Nanobody recognition of a SKP1-like protein from Trifolium

The target is a SKP1-like protein from Trifolium, possibly a single domain of it: MSERFADITKTISVDDVDTISVHKMNSKMLEMVLEYCKNVKHNSGLMTDVELKDWIAQFLDVDPKTLLDLLTSACYMKVDSLMKLTWSKIDGMIKGKTPEEISEIFGAADN

The starting binder is a nanobody of 125 residues: QVQLVESGGGLVQAGGSLRLACIASGRTSDILIMAWFRQAPGKEREFVAAINWFGDSTYYGESVKGRFTISRDNAKNTVYLQMNRLKPEDTAVYFCAAAARFSAYFYSSGGYAFWGQGTQVTVSS

Folding the sequences together gives this model.
């Protein structure tokens, strides 16, 4: 964990995100972003396109609050493909909804 | 660590158009979403429009939908608000806002951490 975290931090924070921003991430979100990178960015040839698509769909099958936190974490780590996938799912959940309906989906306590 | 500066406000006759710009500086790589809000005298800040980092998701308040268009130019760190068919009720101070988080309350001022100083738009009848 800490060795992989340091490696990922070095790769990403040198280019896009400073060390302080990465250290502010909770461990759950860091683990999710790293798991995504492991299975998508470093998984050349281990899955077919269909298998990868199914894996991503299952990976993003999480509660709405977790989707919002994951989007923020992907932005901090500059994982653009994850940002785009996560935003697309969130956008599909809120498209055509009123502010009241959106609050119900994501919970009123999130402000 | 993010500064936002609005420009493009002014006086315009009803039916006219204005284009607002919001230039972001500082740690702009952390910004996920930018928005425009407006505040008329004696009223609460009202959500006008928002745009994500990629520019491919836009959101509009009901009172401006179909008349206003939000867009962005990441090379210039600038977000624009094209305001067409302006009405006297569009008269307000327009504020640029930004957040490093996408909140379910992106249509509320509480969803944004960074704010500009505002630019006055006055629509005469």
């Amino acid at each position: 964990m800490s060795e992989r975290f340091a490696d990922i931090t070095k790769t990403i924070s040198v280019d896009d995100v400073d060390t302080i921003s990465v250290h502010k991430m909770n461990s759950k979100m860091l683990e999710m972003v790293l798991e995504y990178c492991k299975n998508v960015k470093h998984n050349s040839g281990l899955m077919t396109d269909v298998e990868l698509k199914d894996w991503i769909a299952q990976f993003l099958d999480v509660d709405p609050k977790t989707l919002l936190d994951l989007l923020t974490s992907a932005c901090y780590m500059k994982v653009d493909s994850l940002m785009k996938l996560t935003w697309s799912k969130i956008d599909g959940m809120i498209k055509g909804k009123t502010p009241e309906e959106i609050s119900e989906i994501f919970g009123a306590a999130d402000n | 660590q993010v500064q936002l500066v609005e420009s493009g406000g002014g006086l315009v006759q009803a039916g006219g158009s204005l284009r607002l710009a919001c230039i972001a500086s500082g740690r702009t790589s952390d910004i996920l979403i930018m928005a425009w809000f407006r505040q008329a005298p004696g009223k609460e800040r009202e959500f006008v429009a928002a745009i994500n980092w990629f520019g491919d998701s836009t959101y509009y308040g009901e009172s401006v939908k179909g008349r206003f268009t939000i867009s962005r130019d990441n090379a210039k760190n600038t977000v624009y608000l094209q305001m067409n068919r302006l009405k006297p009720e569009d008269t307000a101070v327009y504020f640029c806002a930004a957040a490093a988080r996408f909140s379910a309350y992106f249509y509320s001022s509480g969803g944004y951490a960074f704010w500009g100083q505002g630019t006055q738009v006055t629509v005469s009848s």

The site is largely helical. Target residues L68, L71, C75, M83, W87, I90, I94, I102 and F106 provide a nonpolar surface, with polar residues such as T72, D80, K84 and D91 alongside. All three of the nanobody's binding loops, CDR1, CDR2 and CDR3, reach it. Nanobody positions are numbered sequentially along the chain, not by an antibody convention.

Every structure and outcome here is a computer prediction, and none has been measured. Each round makes replacements in the nanobody and is compared with the parent, the best design up to that point.

1. S57I, in CDR2, is predicted to be helpful. The serine only grazes target W87 and D91, whereas isoleucine rests against both. Its larger, branched hydrocarbon side chain probably covers more of the tryptophan's nonpolar surface. The variant becomes the parent.

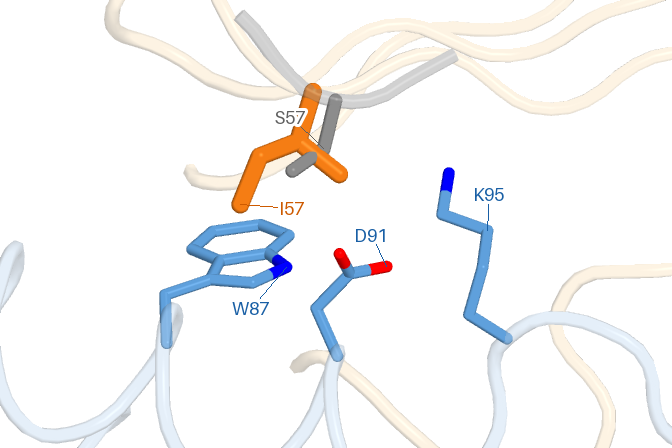
S57I near target W87, D91 and K95, with the old side chain in gray, the new one in orange and the target's residues in blue. Dashes in these pictures mark polar contacts in a single prediction; the text counts only contacts that most of the models share.

2. Y59D, in CDR2, comes out far behind in the prediction. The tyrosine donates a hydrogen bond to target D91 and lies against I94; with aspartate, no reliable binding arrangement emerges. A short carboxylate offers neither the ring nor the hydroxyl, and may be repelled by D91. Y59 stays.

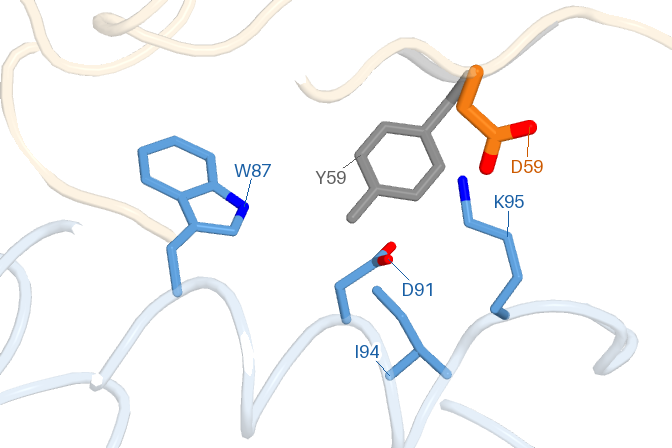
Y59D laid onto the parent's pose, with target W87, D91, I94 and K95.

3. F54L in CDR2 and S103K in CDR3 are together predicted to be very harmful. In the parent, F54 lies across target D80, M83 and K84, while S103 just brushes L68. The variant cannot be placed with confidence. Either the lost ring or a new charge near a leucine could be responsible, and both replacements are dropped.

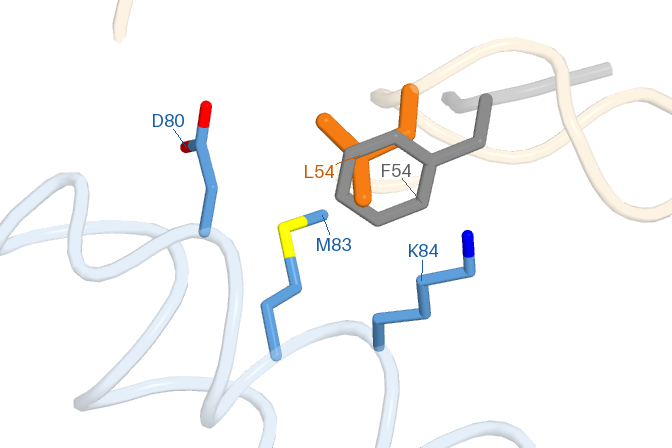
F54L beside target D80, M83 and K84.

4. The CDR3 pair F102K and S103T falls far behind the parent in the prediction. F102 sits among target L68, L71, W87, I90 and I94, and S103 has only marginal contact with L68. The variant's placement is uncertain. Burying a lysine's charge in such nonpolar surroundings would be costly, although the threonine's share cannot be separated. The parent stands.

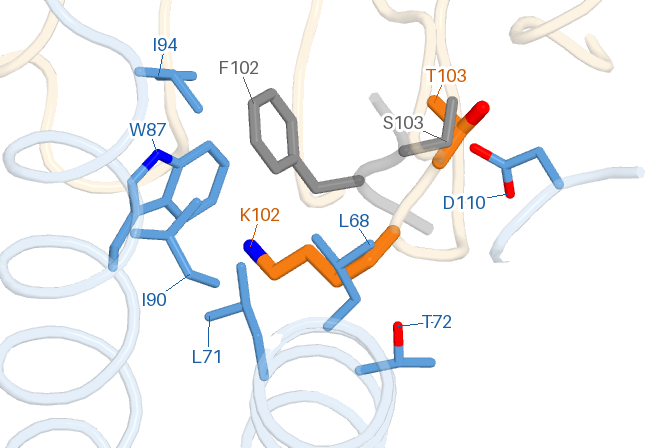
F102K and S103T laid onto the parent's pose, with target L68, L71, T72, W87, I90, I94 and D110.

5. F54P, combined with A104T in CDR3, is predicted to be harmful. Proline keeps target M83 and K84 but loses D80, while threonine adds I102 to the alanine's contact with F106. Binder W53 gains contact with M83, but three links disappear: binder D30's salt bridge to K78, F102's contact with I94, and Y107's hydrogen bond to the P99 backbone. These scattered losses may outweigh the gains. Neither replacement is kept.

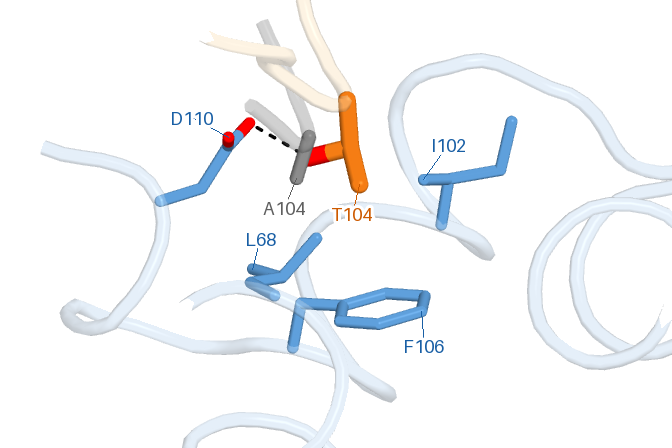
A104T beside target L68, I102, F106 and D110.

6. With F102V and A104N, the design comes out behind in the prediction. Valine retains target L68, L71 and W87 but no longer reaches I90 or I94. Asparagine meets target F106 as alanine does, and binder W53 again picks up M83. The cost could lie in the smaller side chain at 102 or in a polar amide against an aromatic ring. The parent is unchanged.

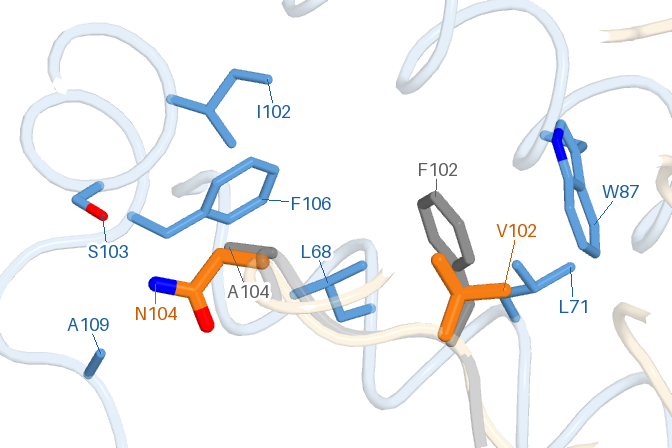
F102V and A104N with target L68, L71, W87, I102, S103, F106 and A109.

7. L32A in CDR1, together with F102L, is predicted to be helpful. Alanine keeps target C75 and W87 but gives up L71. Leucine at 102 keeps L68, L71 and W87 but gives up I90 and I94, and binder R101 loses its salt bridge to D69. These losses do not explain the gain; perhaps two smaller side chains settle more easily around W87. Both pass into the new parent, and neither can be credited alone.

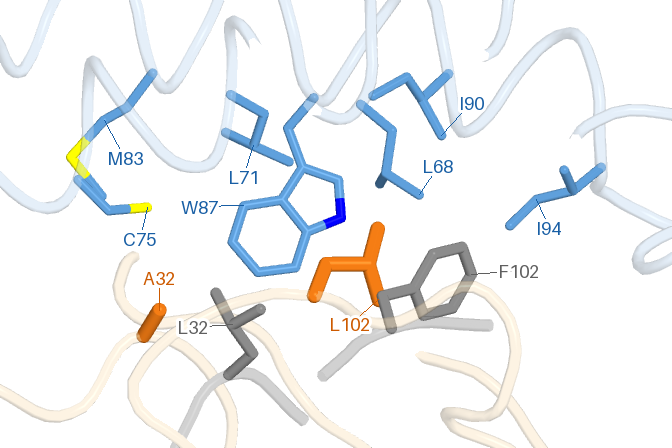
F102L and L32A with target L68, L71, C75, M83, W87, I90 and I94.

8. For F54M, the prediction is a large step backward. With the phenylalanine gone from target D80, M83 and K84, the complex has no dependable geometry. Methionine is also hydrophobic, which suggests that the flat, rigid shape of the ring matters. F54 is retained.

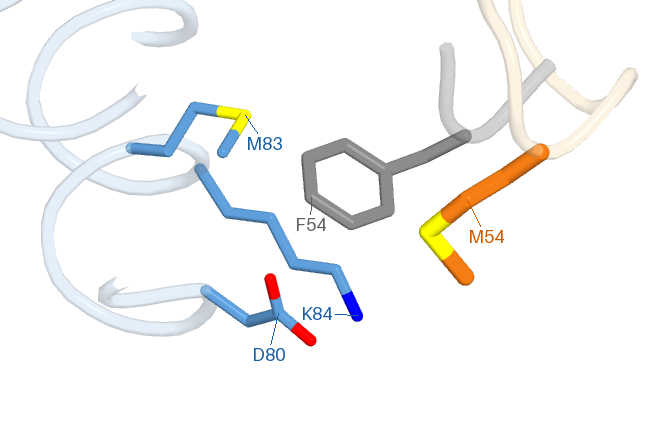
F54M beside target D80, M83 and K84.

9. A100R, in CDR3, is predicted to be harmless, with no clear benefit. Alanine skims target C75, and arginine merely skims T72. Elsewhere, binder S29 gains a hydrogen bond to K78, R101 regains D69 and L102 reaches I90, while Y59 loses a hydrogen bond to W87. Position 100 seems peripheral enough to accept a long, charged side chain. The parent keeps alanine.

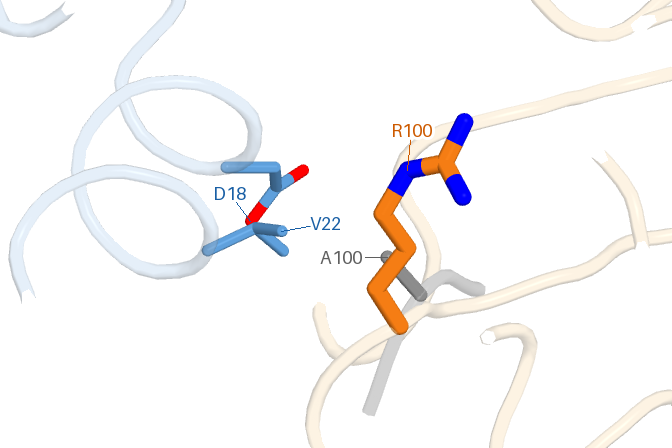
A100R with target D18 and V22.

10. I33F, in CDR1, is predicted to be strongly harmful. Both side chains touch target W87, but the variant loses two hydrogen bonds, one from the backbone of binder T58 to K95 and one from Y59 to W87. The bulkier ring may disturb how neighboring CDR2 sits on the target. Isoleucine stays.

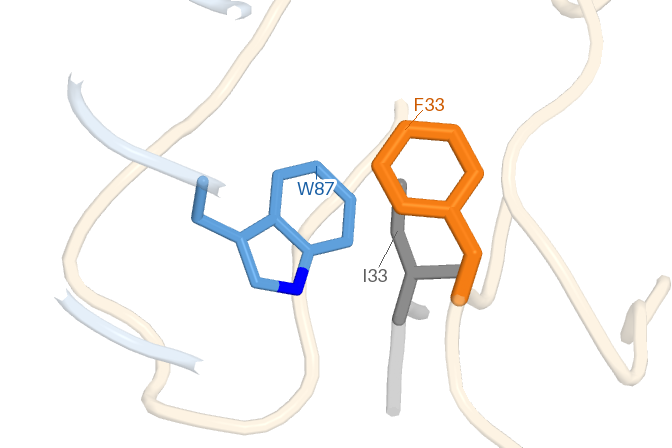
I33F beside target W87.

11. R101Y, in CDR3, comes out ahead in the prediction. The arginine rests on target T72 but brings its positive charge close to that of K24. Tyrosine keeps the T72 contact, and plausibly gains by removing the repulsion while supplying a broad aromatic face. This design becomes the parent.

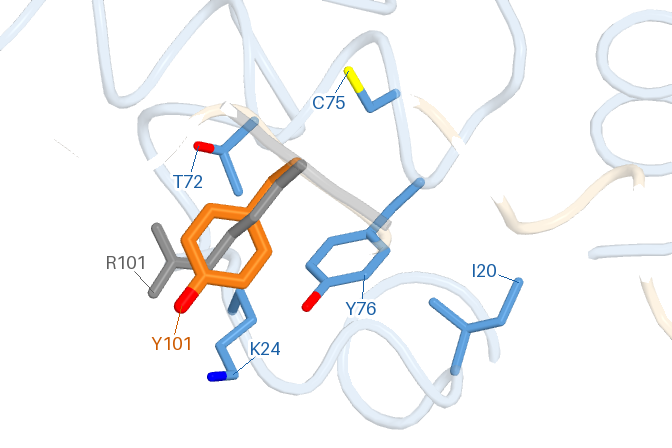
R101Y with target I20, K24, T72, C75 and Y76.

12. A32V leaves the prediction about level. Valine adds target L71 to the alanine's contacts with C75 and W87. Binder F54 also reaches W87 and L102 reaches I90, but Y59 loses its hydrogen bond to W87. The position apparently accepts either small nonpolar residue, and alanine is carried forward.

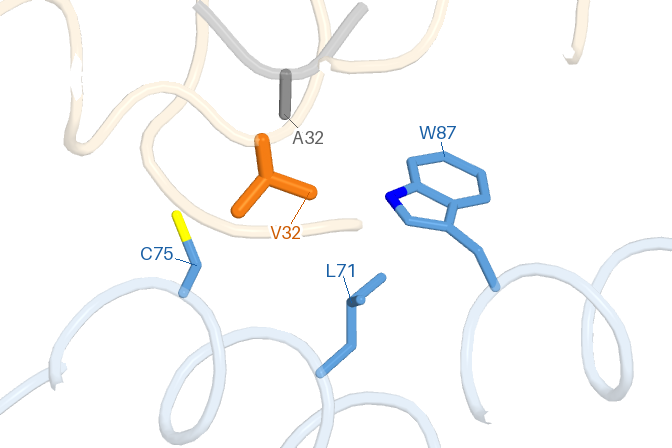
A32V beside target L71, C75 and W87.

13. I33P puts the design far behind in the prediction. The isoleucine lies against target W87, whereas the proline variant finds no convincing fit. Proline restricts the backbone and lacks an amide hydrogen, so it may distort CDR1 as well as shorten the side chain. It is discarded.

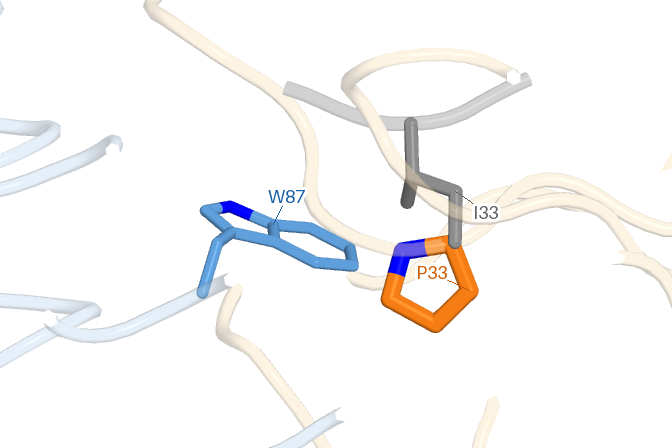
I33P beside target W87.

14. Y101L is predicted to be very harmful. Leucine still touches target T72, but binder A32 loses contact with C75, a small change for so large an effect. Since leucine is also uncharged, removing the arginine's charge is apparently not enough, and the ring probably contributes. Y101 remains.

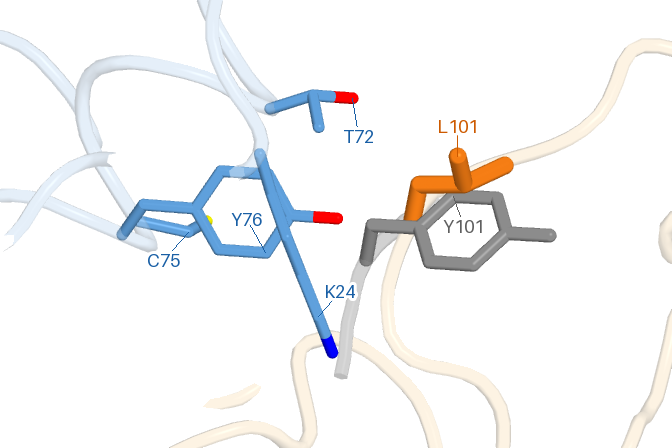
Y101L with target K24, T72, C75 and Y76.

15. N52I, in CDR2, trails the parent by a wide margin in the prediction. Isoleucine contacts target W87 as asparagine does, but the nanobody shifts. Binder Y59 now leans on W87, L102 meets C75, and Y105 forms a hydrogen bond to the backbone of target F106. Meanwhile A32 leaves both C75 and W87, and I33 leaves W87. The asparagine may help hold the loops in register, and it is kept.

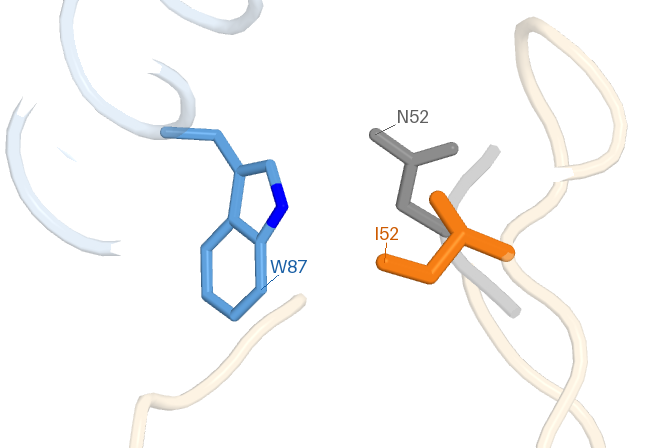
N52I beside target W87.

16. I57S, which restores the starting residue, is predicted to be strongly harmful. Serine forms a hydrogen bond to target D91 in place of the isoleucine's contacts with W87 and D91, and the nanobody moves. Binder Y101 gains C75, and A104 and Y105 gain L68, but A32 and I33 lose the same contacts as in round 15. Nonpolar bulk at 57 seems worth more than this hydrogen bond, so I57 stays.

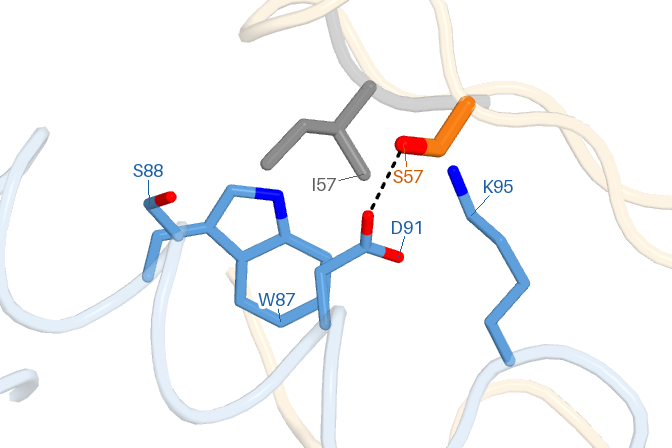
I57S with target W87, S88, D91 and K95.

17. F54V comes out well behind in the prediction, a large loss. The parent's ring spans target D80, M83 and K84, while the valine variant cannot be positioned reliably. As with methionine, hydrophobicity alone appears insufficient here. The parent is retained.

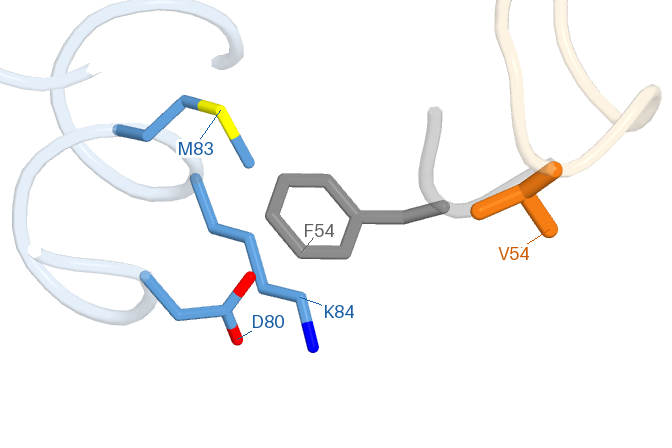
F54V beside target D80, M83 and K84.

18. Y101F is predicted to be harmless, finishing roughly even with the parent. Phenylalanine keeps target T72 and also touches Y76. Set beside the leucine result, this suggests that the ring matters and the hydroxyl is dispensable. Tyrosine is carried forward.

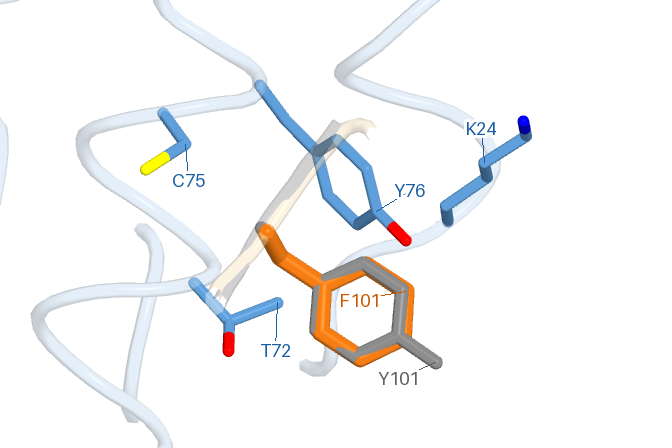
Y101F with target K24, T72, C75 and Y76.

19. Y59I and L102Y are jointly predicted to be highly harmful. In the parent, Y59 forms hydrogen bonds to target W87 and D91 and touches I94, while L102 nestles against L68, L71 and W87. No trustworthy arrangement emerges for the variant. Isoleucine cannot make those hydrogen bonds, and tyrosine brings a hydroxyl toward a nonpolar patch, so either could be at fault. Both are set aside.

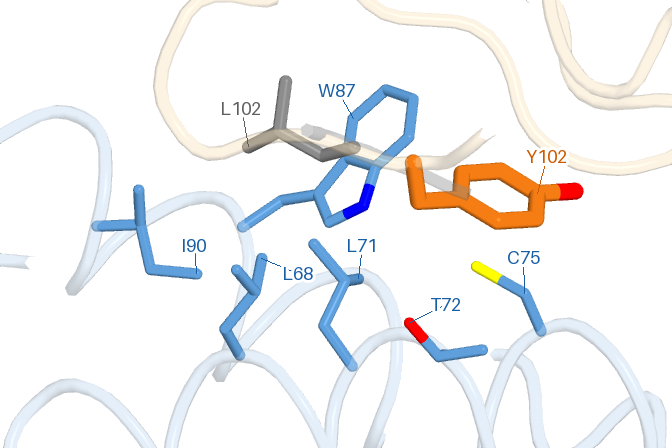
L102Y with target L68, L71, T72, C75, W87 and I90.

The best design overall is the one from round 11, carrying L32A, S57I, R101Y and F102L. It comes out far ahead of the start in the prediction, and its interface is modelled with confidence.

Its sequence is: QVQLVESGGGLVQAGGSLRLACIASGRTSDIAIMAWFRQAPGKEREFVAAINWFGDITYYGESVKGRFTISRDNAKNTVYLQMNRLKPEDTAVYFCAAAAYLSAYFYSSGGYAFWGQGTQVTVSS

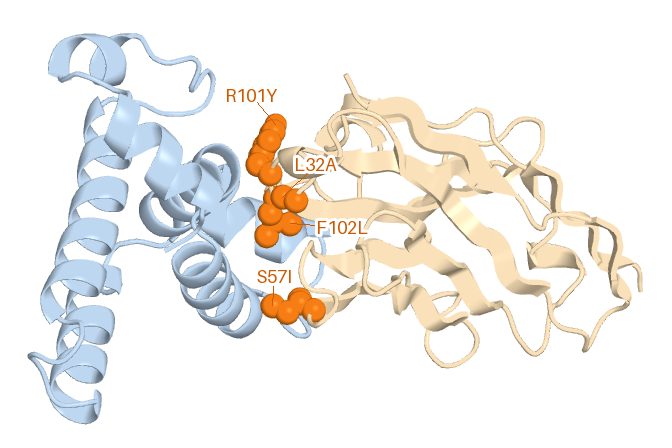
The whole final complex, with the target in pale blue, the binder in pale orange and the side chains that differ from the start as orange spheres.

The predictions favor a binder that surrounds target W87 with closely fitted side chains: alanine or valine at 32, isoleucine at 33 and 57, asparagine at 52, and leucine at 102, the last supported only in combination with A32. Around this center they favor three aromatic residues. Phenylalanine at 54 covers target D80, M83 and K84, tyrosine at 59 forms hydrogen bonds to W87 and D91, and tyrosine or phenylalanine at 101 rests on T72. Binder A104, F106 and Y107 extend the nonpolar contact toward target I94, P99, I102 and F106, though none is tested alone. Position 100 tolerates arginine without benefit.

The predictions disfavor nonaromatic residues at 54, aspartate at 59, leucine at 101 and a positive charge there near target K24. They also argue against phenylalanine or proline at 33, isoleucine at 52, serine at 57 and, on the evidence of a paired replacement, lysine at 102. Additional contacts alone do not assure stronger predicted binding, and both variants that shift the nanobody and pull CDR1 away from W87 fall far behind.